Scientist: The target is subunit F of the V-type ATP synthase from Desulfurococcus, and the site is a largely helical surface with adjoining strand and loop residues. The binder is an antibody Fv, numbered sequentially along each chain.

Target: MRKGRVLVIGDEYLALIGAAGGAHSIVYHNCGETTGKLREVASDYAVLITYKDILSECREILSLIDEEKTLIVELEKPREVSEARVREYYTEIARRYLGMEIPV

Starting design: VH: QVQLVQSGAEVKKPGASVKVSCKGSGYSFLVMQLHWVRQAPGQRLEWIGEIIIIFGLPYYNQKFKGRVTLTVDISASTAYMELSSLRSEDTAVYYCARQGHEIGSRGSLEVWGQGTLVTVSS VL: DVVMTQSPLSLPVTPGEPASISCRSSQSLVDSDGFNYLNWYLQKPGQSPQLLIYGVSNRFSGVPDRFSGSGSGTDFTLKISRVEAEDVGVYYCMQSLERPFTFGQGTKVEIK

A model of the two together, with the target as the first chain:
């Protein structure tokens, strides 16, 4: 079982939750910066969690990941502005993909 | 620029409780992971615990035997540390600090509040 | 709890000289991701601690390049290539591999 091999690439919310759950996390600003950071990391990943929009903008991420060994989880970025709904969305991500035990 | 501003000094008697506040500035409070650390006079720094702000999810140093409670008021951009059943050895400066988020920086404390002196004396 | 031990505990220096501080942990700080979770802080007189180095060797933003960190596993070193007057204070190592996070005793660096 591959542990500590989750990579998260997303906005500040997704990156925070990834880091809190023990994943490696990158806050995405642009493709060049992100791929630069990926090249510096010498890790195999079992799971990549990212947004569909990010992969659409930066397909190069996939060339830096072993697609045969890495499950790609492509999320829709939430459009809700409500704090409660944003919290609920990221709670589900943390529980489902990061194994975090978050009450209620 | 992220800043952490803490509440003022407190003087307490043994057996009382203290609640120290830590106000984050900036729009990104919700995405913070905040730690509490204390330093008794002439002693090393001591980790009290941490809280993941978005979830209100705390983790505590067992040394405090359930005497510490970490909470957040997200609407006020403020975190709190409450320490109960105070003893003279709890006299210390209490700090809040924000964790870093770069790969390899887990648990690193990047931004520190100014500290809050809590004095426990009879 | 992981015990962190620093040496020396007091380090008087002359400005312009190098300084070296040792930190040892009671267990390896390497996580399964290959990183060592060892951090260095400076607490200047009358101030809050400030982060210098995270993950053994990564300088935090704004930290001068005269500060460098090295080591792995259980043995770590902070070096200051040329000490300046503003570098006086107490230096702490901290492990952040596992809770509770723990600090060394501190090394007081002061000008002779």
């Amino acid at each position: 079982m591959r542990k500590g091999r989750v990579l998260v690439i997303g906005d500040e919310y997704l990156a925070l939750i990834g880091a809190a759950g023990g994943a490696h996390s990158i806050v995405y600003h642009n493709c060049g910066e992100t791929t630069g950071k990926l090249r510096e990391v010498a890790s195999d990943y079992a799971v990549l969690i990212t947004y569909k929009d990010i992969l659409s903008e930066c397909r190069e991420i996939l060339s830096l990941i072993d697609e045969e060994k890495t499950l790609i989880v492509e999320l829709e970025k939430p459009r809700e502005v409500s704090e409660a709904r944003v919290r609920e969305y990221y709670t589900e991500i943390a529980r489902r993909y990061l194994g975090m035990e978050i009450p209620v | 620029q992220v800043q952490l501003v803490q509440s003022g000094a407190e003087v307490k008697k043994p057996g009382a409780s203290v609640k120290v506040s830590c106000k984050g500035s900036g729009y990104s409070f919700l995405v913070m992971q905040l730690h509490w650390v204390r330093q008794a006079p002439g002693q090393r720094l001591e980790w009290i615990g941490e809280i993941i702000i978005i979830f209100g999810l705390p983790y505590y140093n067992q040394k405090f035997k359930g005497r510490v409670t970490l909470t957040v008021d997200i609407s006020a951009s403020t975190a709190y540390m409450e320490l109960s059943s105070l003893r003279s050895e709890d006299t210390a400066v209490y700090y809040c600090a924000r964790q870093g988020h770069e790969i390899g920086s887990r648990g690193s404390l990047e931004v520190w509040g100014q500290g809050t002196l809590v004095t426990v004396s009879s | 709890d992981v015990v962190m031990t620093q040496s020396p505990l007091s380090l008087p220096v002359t400005p312009g000289e190098p300084a070296s501080i040792s930190c040892r942990s009671s267990q390896s700080l390497v996580d399964s991701d290959g990183f060592n979770y060892l951090n260095w802080y400076l607490q200047k007189p009358g101030q809050s601690p400030q982060l210098l180095i995270y993950g053994v060797s990564n300088r935090f933003s704004g930290v001068p390049d005269r500060f460098s960190g090295s080591g792995s596993g259980t043995d770590f070193t902070l070096k200051i290539s040329r000490v300046e007057a503003e570098d006086v204070g107490v230096y702490y190592c901290m492990q952040s591999l596992e809770r509770p996070f723990t600090f060394g005793q501190g090394t007081k660096v002061e000008i002779k």

Colleague: Every structure and outcome here is computed, not measured. At the start, VH Leu30 and Val31 lie against target Tyr13, while CDR-H2 reaches target Ala20, Arg87, Tyr90 and their neighbours. VH Ile103 and VL Asp33 and Phe35 gather around target His24.

Scientist: What happens with VH Ile52 to Leu and Phe55 to Leu, both in CDR-H2?

Colleague: Predicted binding is greatly reduced. Leu52 keeps target Ala20 and adds Leu16. But where Phe55 touches target Ile17, Tyr90, Thr91, Ala94, Met100 and Ile102, Leu55 reaches only Tyr90 and Thr91. Poorer coverage of that mostly nonpolar patch is a likely cause, though the changes aren't separated.

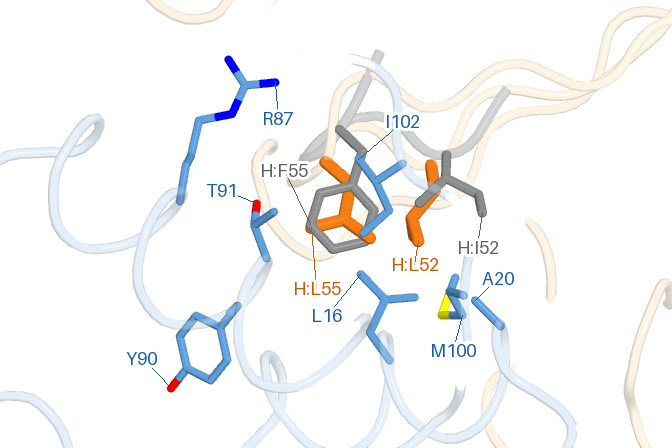
VH Ile52 to Leu and Phe55 to Leu, with old side chains gray, new ones orange, and target residues including Ala20 and Tyr90 blue. These views use one predicted model apiece and draw its polar contacts as dashes; the text counts only contacts that most of the models share.

Scientist: And VH Phe55 to Thr alone?

Colleague: That is predicted to weaken binding severely, and the antibody can't be placed reliably. A short, polar threonine probably cannot fill the space the ring occupies.

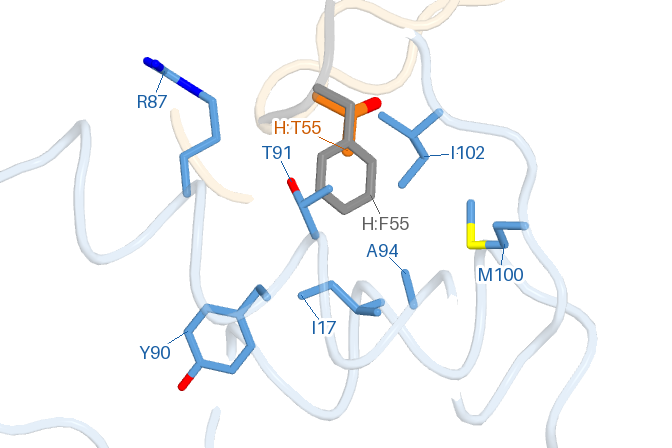
VH Phe55 to Thr, overlaid on the earlier pose near target Tyr90, Met100 and Ile102.

Scientist: How about VH Ile52 to Phe with Ile54 to Gln?

Colleague: The modelled interaction gets much weaker. Ile52 normally meets target Ala20, while Ile54 touches target Tyr90 and Arg87, with a backbone hydrogen bond to the latter. The mutant's placement is uncertain, so crowding at 52 and misplaced polarity at 54 are only guesses.

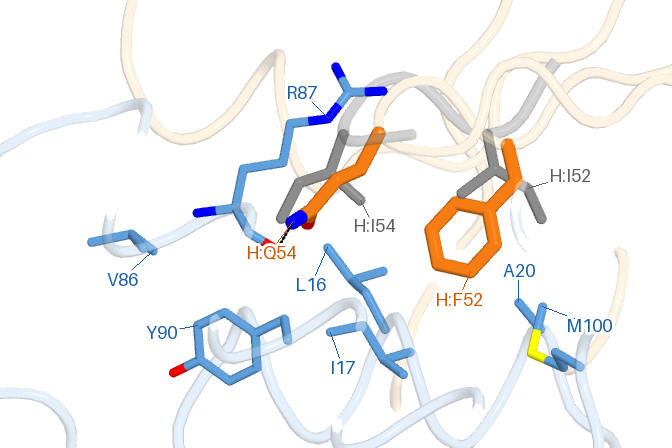
VH Ile52 to Phe and Ile54 to Gln, with target Ala20, Arg87 and Tyr90.

Scientist: What about VH Leu30 to Arg, in CDR-H1, with VH Ile54 to Leu?

Colleague: Predicted binding is improved, making this the best design so far. Arg30 stays against target Tyr13, adds a hydrogen bond to it, and forms a salt bridge with target Glu83. Leu54 keeps target Arg87, trading Tyr90 and the backbone hydrogen bond for Tyr13 and Ile17. Charge pairing, rearranged packing or both could explain the gain.

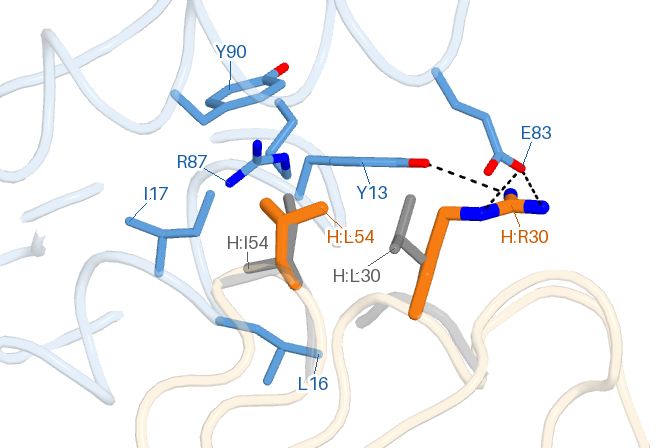
VH Leu30 to Arg and Ile54 to Leu, with target Tyr13, Ile17, Glu83 and Arg87.

Scientist: On that background, what does VH Val31 to Leu do?

Colleague: It is predicted to weaken binding, so valine stays. Both side chains touch target Tyr13 and Leu16, and leucine also reaches Glu12. The contacts don't explain the loss, though the longer side chain may fit less comfortably.

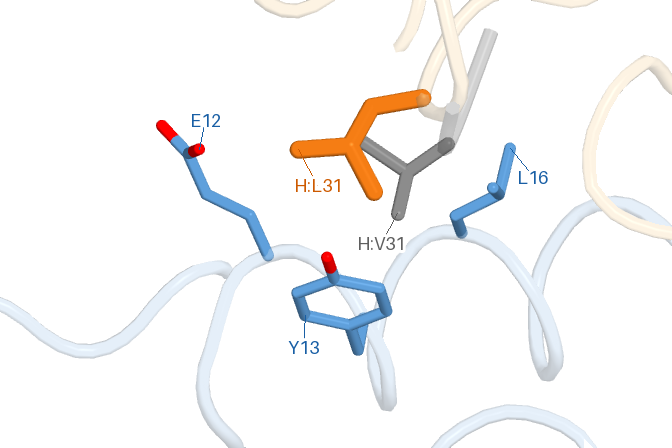
VH Val31 to Leu beside target Glu12, Tyr13 and Leu16.

Scientist: And VH Ser28 to His, in the same loop?

Colleague: Predicted binding is essentially unchanged. Serine only grazes target Glu12, whereas histidine rests against it and forms a hydrogen bond. That bond may merely replace one with water. Ser28 is retained.

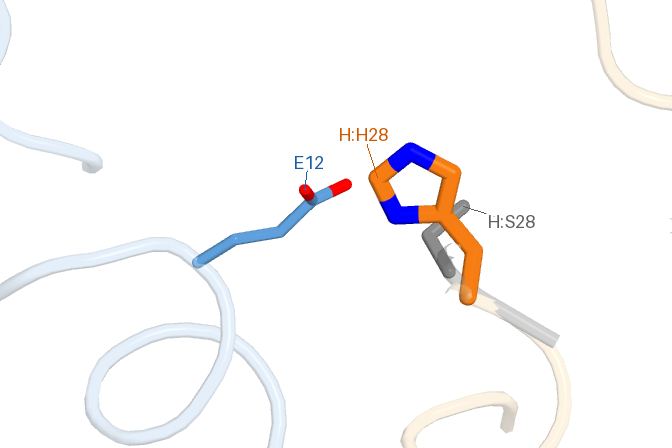
VH Ser28 to His beside target Glu12.

Scientist: What about VL Phe35 to Tyr, in CDR-L1?

Colleague: The modelled interaction gets weaker. Phenylalanine sits against target His24, but tyrosine makes no consistent target contact. Its added hydroxyl may be hard to accommodate there, and Phe35 stays.

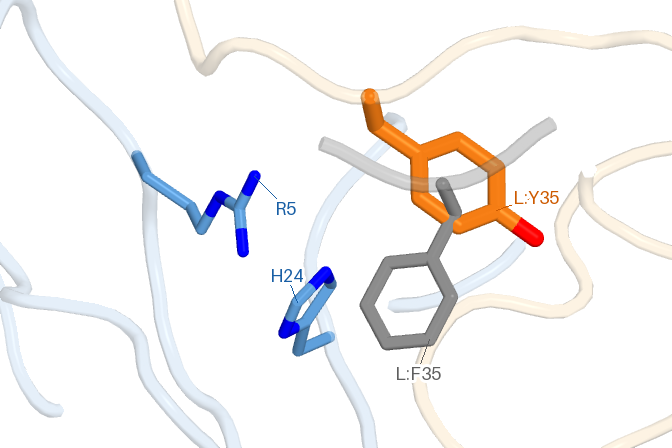
VL Phe35 to Tyr near target Arg5 and His24.

Scientist: In CDR-H3, what comes of VH His101 to Leu with Gly104 to Phe?

Colleague: Together they are predicted to strengthen binding, and both enter the best design so far. His101 touches only target Leu16, while Leu101 also reaches Glu12, Ala15 and Val27. Nearby, VH Ile52 and Leu54 gain contact with target Leu16 as VH Val31 loses it. Leucine plausibly suits this largely hydrophobic surface. Neither residue at 104 holds a target contact, but an effect on loop shape can't be excluded.

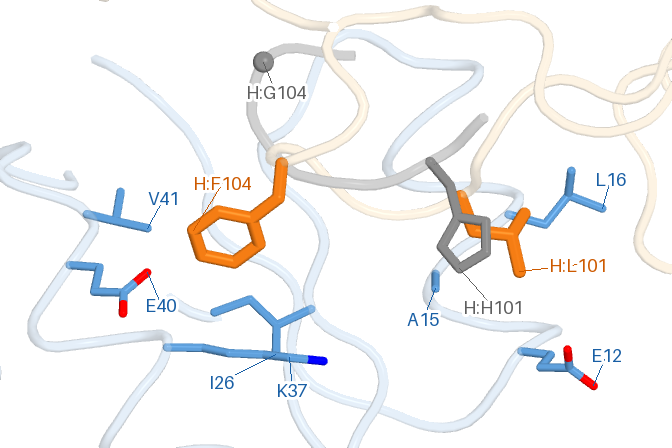
VH His101 to Leu and Gly104 to Phe, with target residues including Glu12, Ala15 and Leu16.

Scientist: Suppose VH Phe55 to Gly is paired with VL Asp33 to Arg?

Colleague: Predicted binding falls sharply, with no dependable arrangement of the complex. Glycine removes the ring that lies against target Tyr90 and Ile102. Asp33 touches target Arg5 and hydrogen-bonds to His24, so arginine there could bring like charges together. Either change might be responsible.

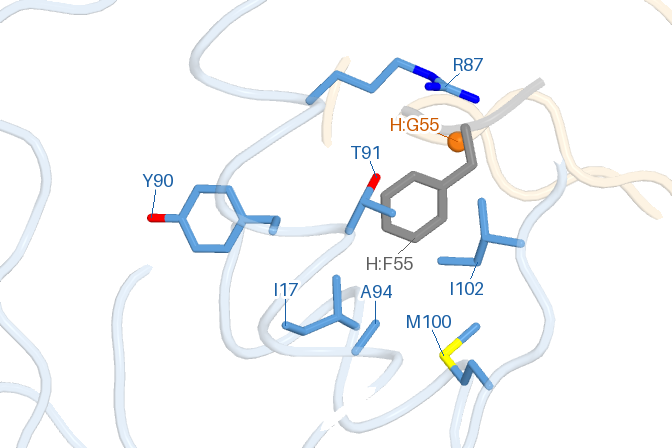
VH Phe55 to Gly, overlaid on the earlier pose near target Tyr90, Ala94 and Ile102.

Scientist: And VH Tyr27 to Phe with Leu54 to Asp?

Colleague: The modelled interaction becomes far weaker, and its geometry is uncertain. Tyr27, in CDR-H1, only brushes target Tyr13, while Leu54 nestles among target Tyr13, Leu16 and Arg87. Burying a charge there may cost more than pairing with Arg87 could repay, although this mutant doesn't isolate that change.

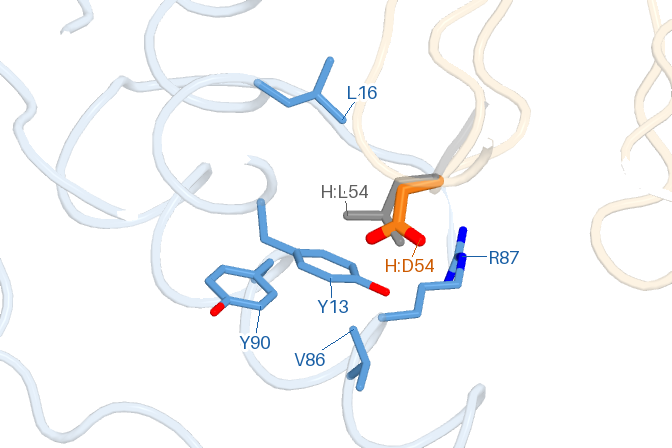
VH Leu54 to Asp, overlaid on the earlier pose near target Tyr13, Leu16 and Arg87.

Scientist: What about VH Leu57 to Tyr with Phe104 to Lys?

Colleague: Predicted binding is much reduced. Tyr57, in CDR-H2, keeps leucine's contact with target Pro103 and adds a hydrogen bond to the backbone of target Glu101. Position 104 still has no lasting target contact, and VH Leu101 loses target Glu12. These shifts don't account for so large a drop.

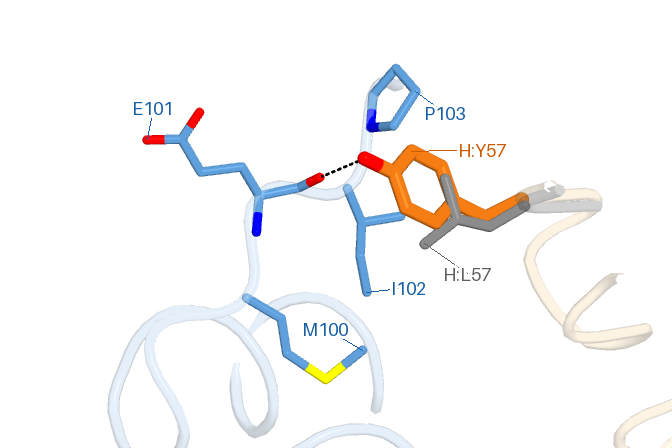
VH Leu57 to Tyr beside target Met100, Glu101, Ile102 and Pro103.

Scientist: How does VH Arg30 to Ser with Val31 to Pro fare?

Colleague: The modelled interaction stays about the same. Ser30 touches target Tyr13 as arginine does, and Pro31 keeps valine's contacts with target Glu12 and Tyr13. VH Leu54 gains target Tyr90 and a backbone hydrogen bond to Arg87. Arginine therefore seems dispensable in this combination, but neither change is carried forward.

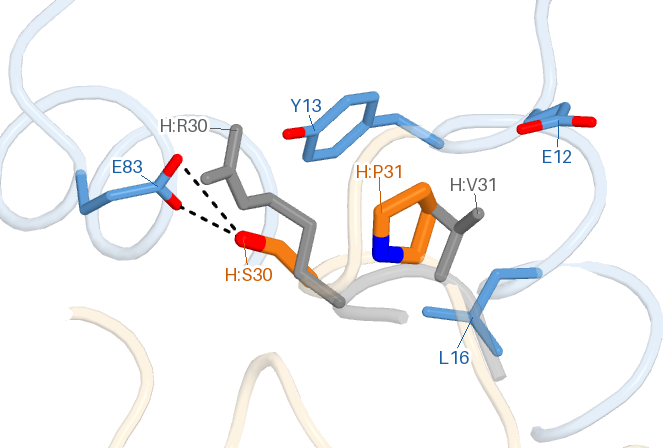
VH Arg30 to Ser and Val31 to Pro, with target Glu12, Tyr13, Leu16 and Glu83.

Scientist: And VH Gln33 to Ile, also in CDR-H1?

Colleague: This is predicted to strengthen binding, and it joins the best design so far. Glutamine only skims target Leu16, Ala19 and Ala20, whereas isoleucine settles against them. A branched hydrocarbon probably matches that nonpolar helix face better than an amide does. VH Leu54 also gains a backbone hydrogen bond to target Arg87.

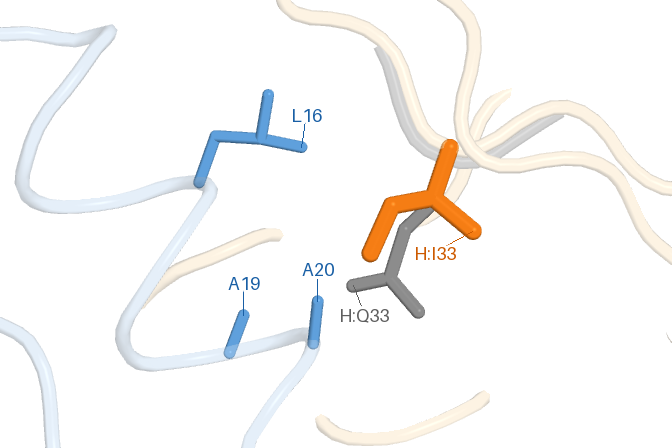
VH Gln33 to Ile beside target Leu16, Ala19 and Ala20.

Scientist: With Ile33 in place, what does VH Phe55 to Thr do?

Colleague: Predicted binding is again greatly reduced. Thr55 touches target Thr91 and makes a backbone hydrogen bond to Arg87, but gives up target Tyr90, Ala94, Met100 and Ile102. The bond apparently cannot replace the ring's broad packing.

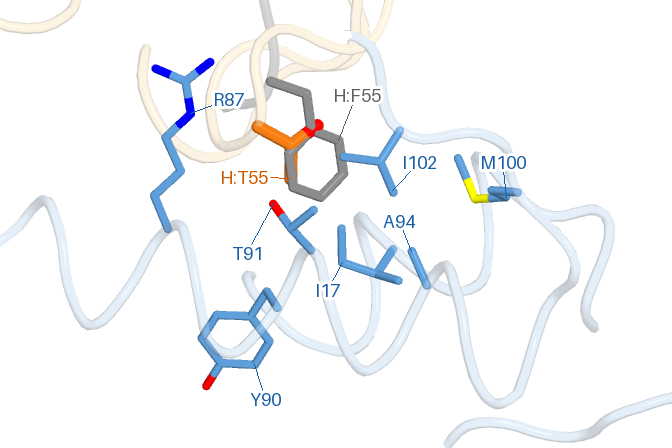
VH Phe55 to Thr, with target Arg87, Tyr90, Thr91, Ala94, Met100 and Ile102.

Scientist: What about VH Val31 to Leu with Leu54 to Ile?

Colleague: That pair is predicted to weaken binding. Ile54 keeps leucine's contacts with target Tyr13, Leu16 and Arg87, but VH positions 31 and 52 both lose target Leu16. Leu31 is a reasonable suspect given its earlier result alone, though Ile54 may contribute.

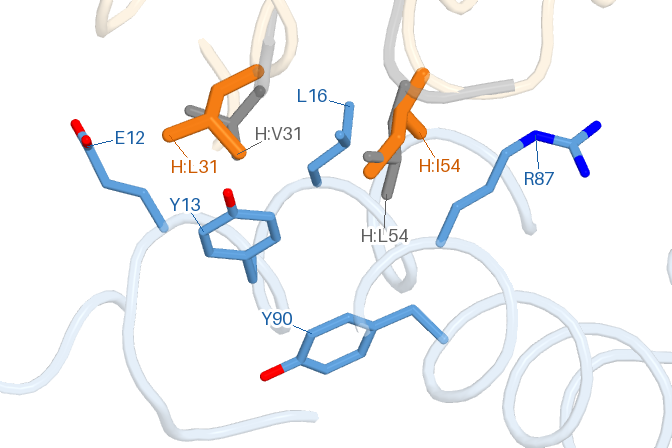
VH Val31 to Leu and Leu54 to Ile, with target Glu12, Tyr13, Leu16 and Arg87.

Scientist: And VH Phe55 to Met with Leu101 to Thr?

Colleague: The modelled interaction gets far weaker. Met55 keeps target Ile102 and picks up Ile17, but loses Tyr90, Thr91, Ala94 and Met100. Thr101 keeps target Ala19 while losing Ala15 and Leu16. Both changes shrink nonpolar contact, so both may share in the loss.

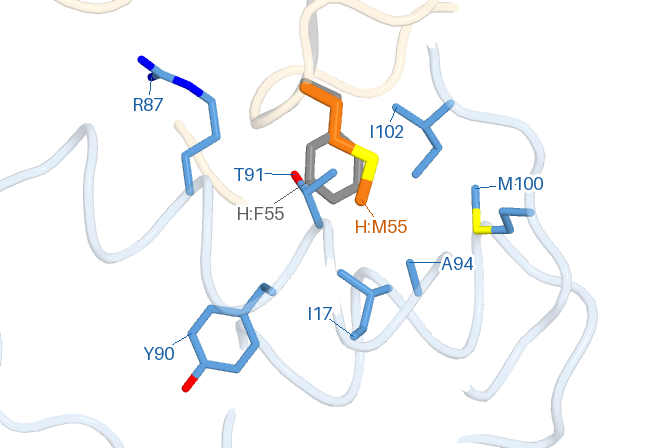
VH Phe55 to Met near target Ile17, Tyr90, Met100 and Ile102.

Scientist: Which design comes out best overall?

Colleague: The one carrying VH Leu30 to Arg, Gln33 to Ile, Ile54 to Leu, His101 to Leu and Gly104 to Phe, with VL unchanged. Its predicted binding is far stronger than the starting design's, and its interface is modelled with confidence.

Final design: VH: QVQLVQSGAEVKKPGASVKVSCKGSGYSFRVMILHWVRQAPGQRLEWIGEIIILFGLPYYNQKFKGRVTLTVDISASTAYMELSSLRSEDTAVYYCARQGLEIFSRGSLEVWGQGTLVTVSS VL: DVVMTQSPLSLPVTPGEPASISCRSSQSLVDSDGFNYLNWYLQKPGQSPQLLIYGVSNRFSGVPDRFSGSGSGTDFTLKISRVEAEDVGVYYCMQSLERPFTFGQGTKVEIK

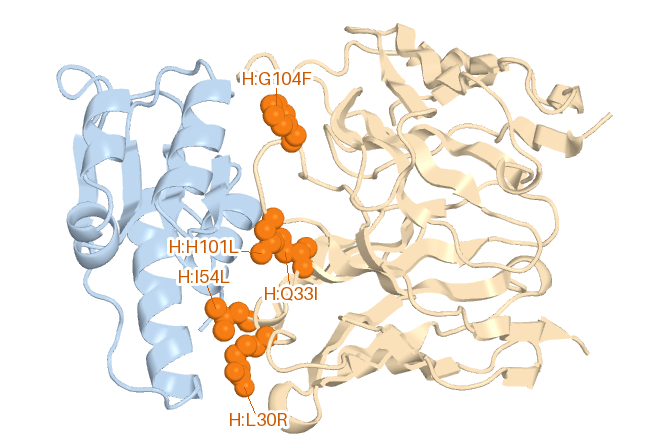
The final complex, with the target pale blue, the binder pale orange and side chains that differ from the start as orange spheres.

Scientist: So what does this target want from a binder?

Colleague: The predictions favor phenylalanine at VH 55, against target Tyr90, Thr91, Ala94, Met100 and Ile102. They also favor aliphatic side chains around target Leu16, Ala19 and Ala20, supplied by VH Ile33, Ile52, Leu54 and Leu101, though only Ile33's benefit is isolated. VH 31 appears to suit a compact residue. VH Arg30 can pair with target Glu83 but seems replaceable.

Along the target strand, VL Phe35 is preferred over tyrosine beside target His24, to which VL Asp33 hydrogen-bonds. The final model also has VH Glu102 pairing with target Lys37 and hydrogen-bonding to the Val27 backbone, and VH Ile103 sharing a backbone hydrogen bond with target Ser25, although no mutant tests those two positions.

The predictions argue against replacing VH Phe55 or putting leucine at VH 31. Less certainly, since the evidence comes from paired changes, they disfavor polar residues at VH 54 and 101. Overall they favor well-fitted nonpolar packing over an extra hydrogen bond alone.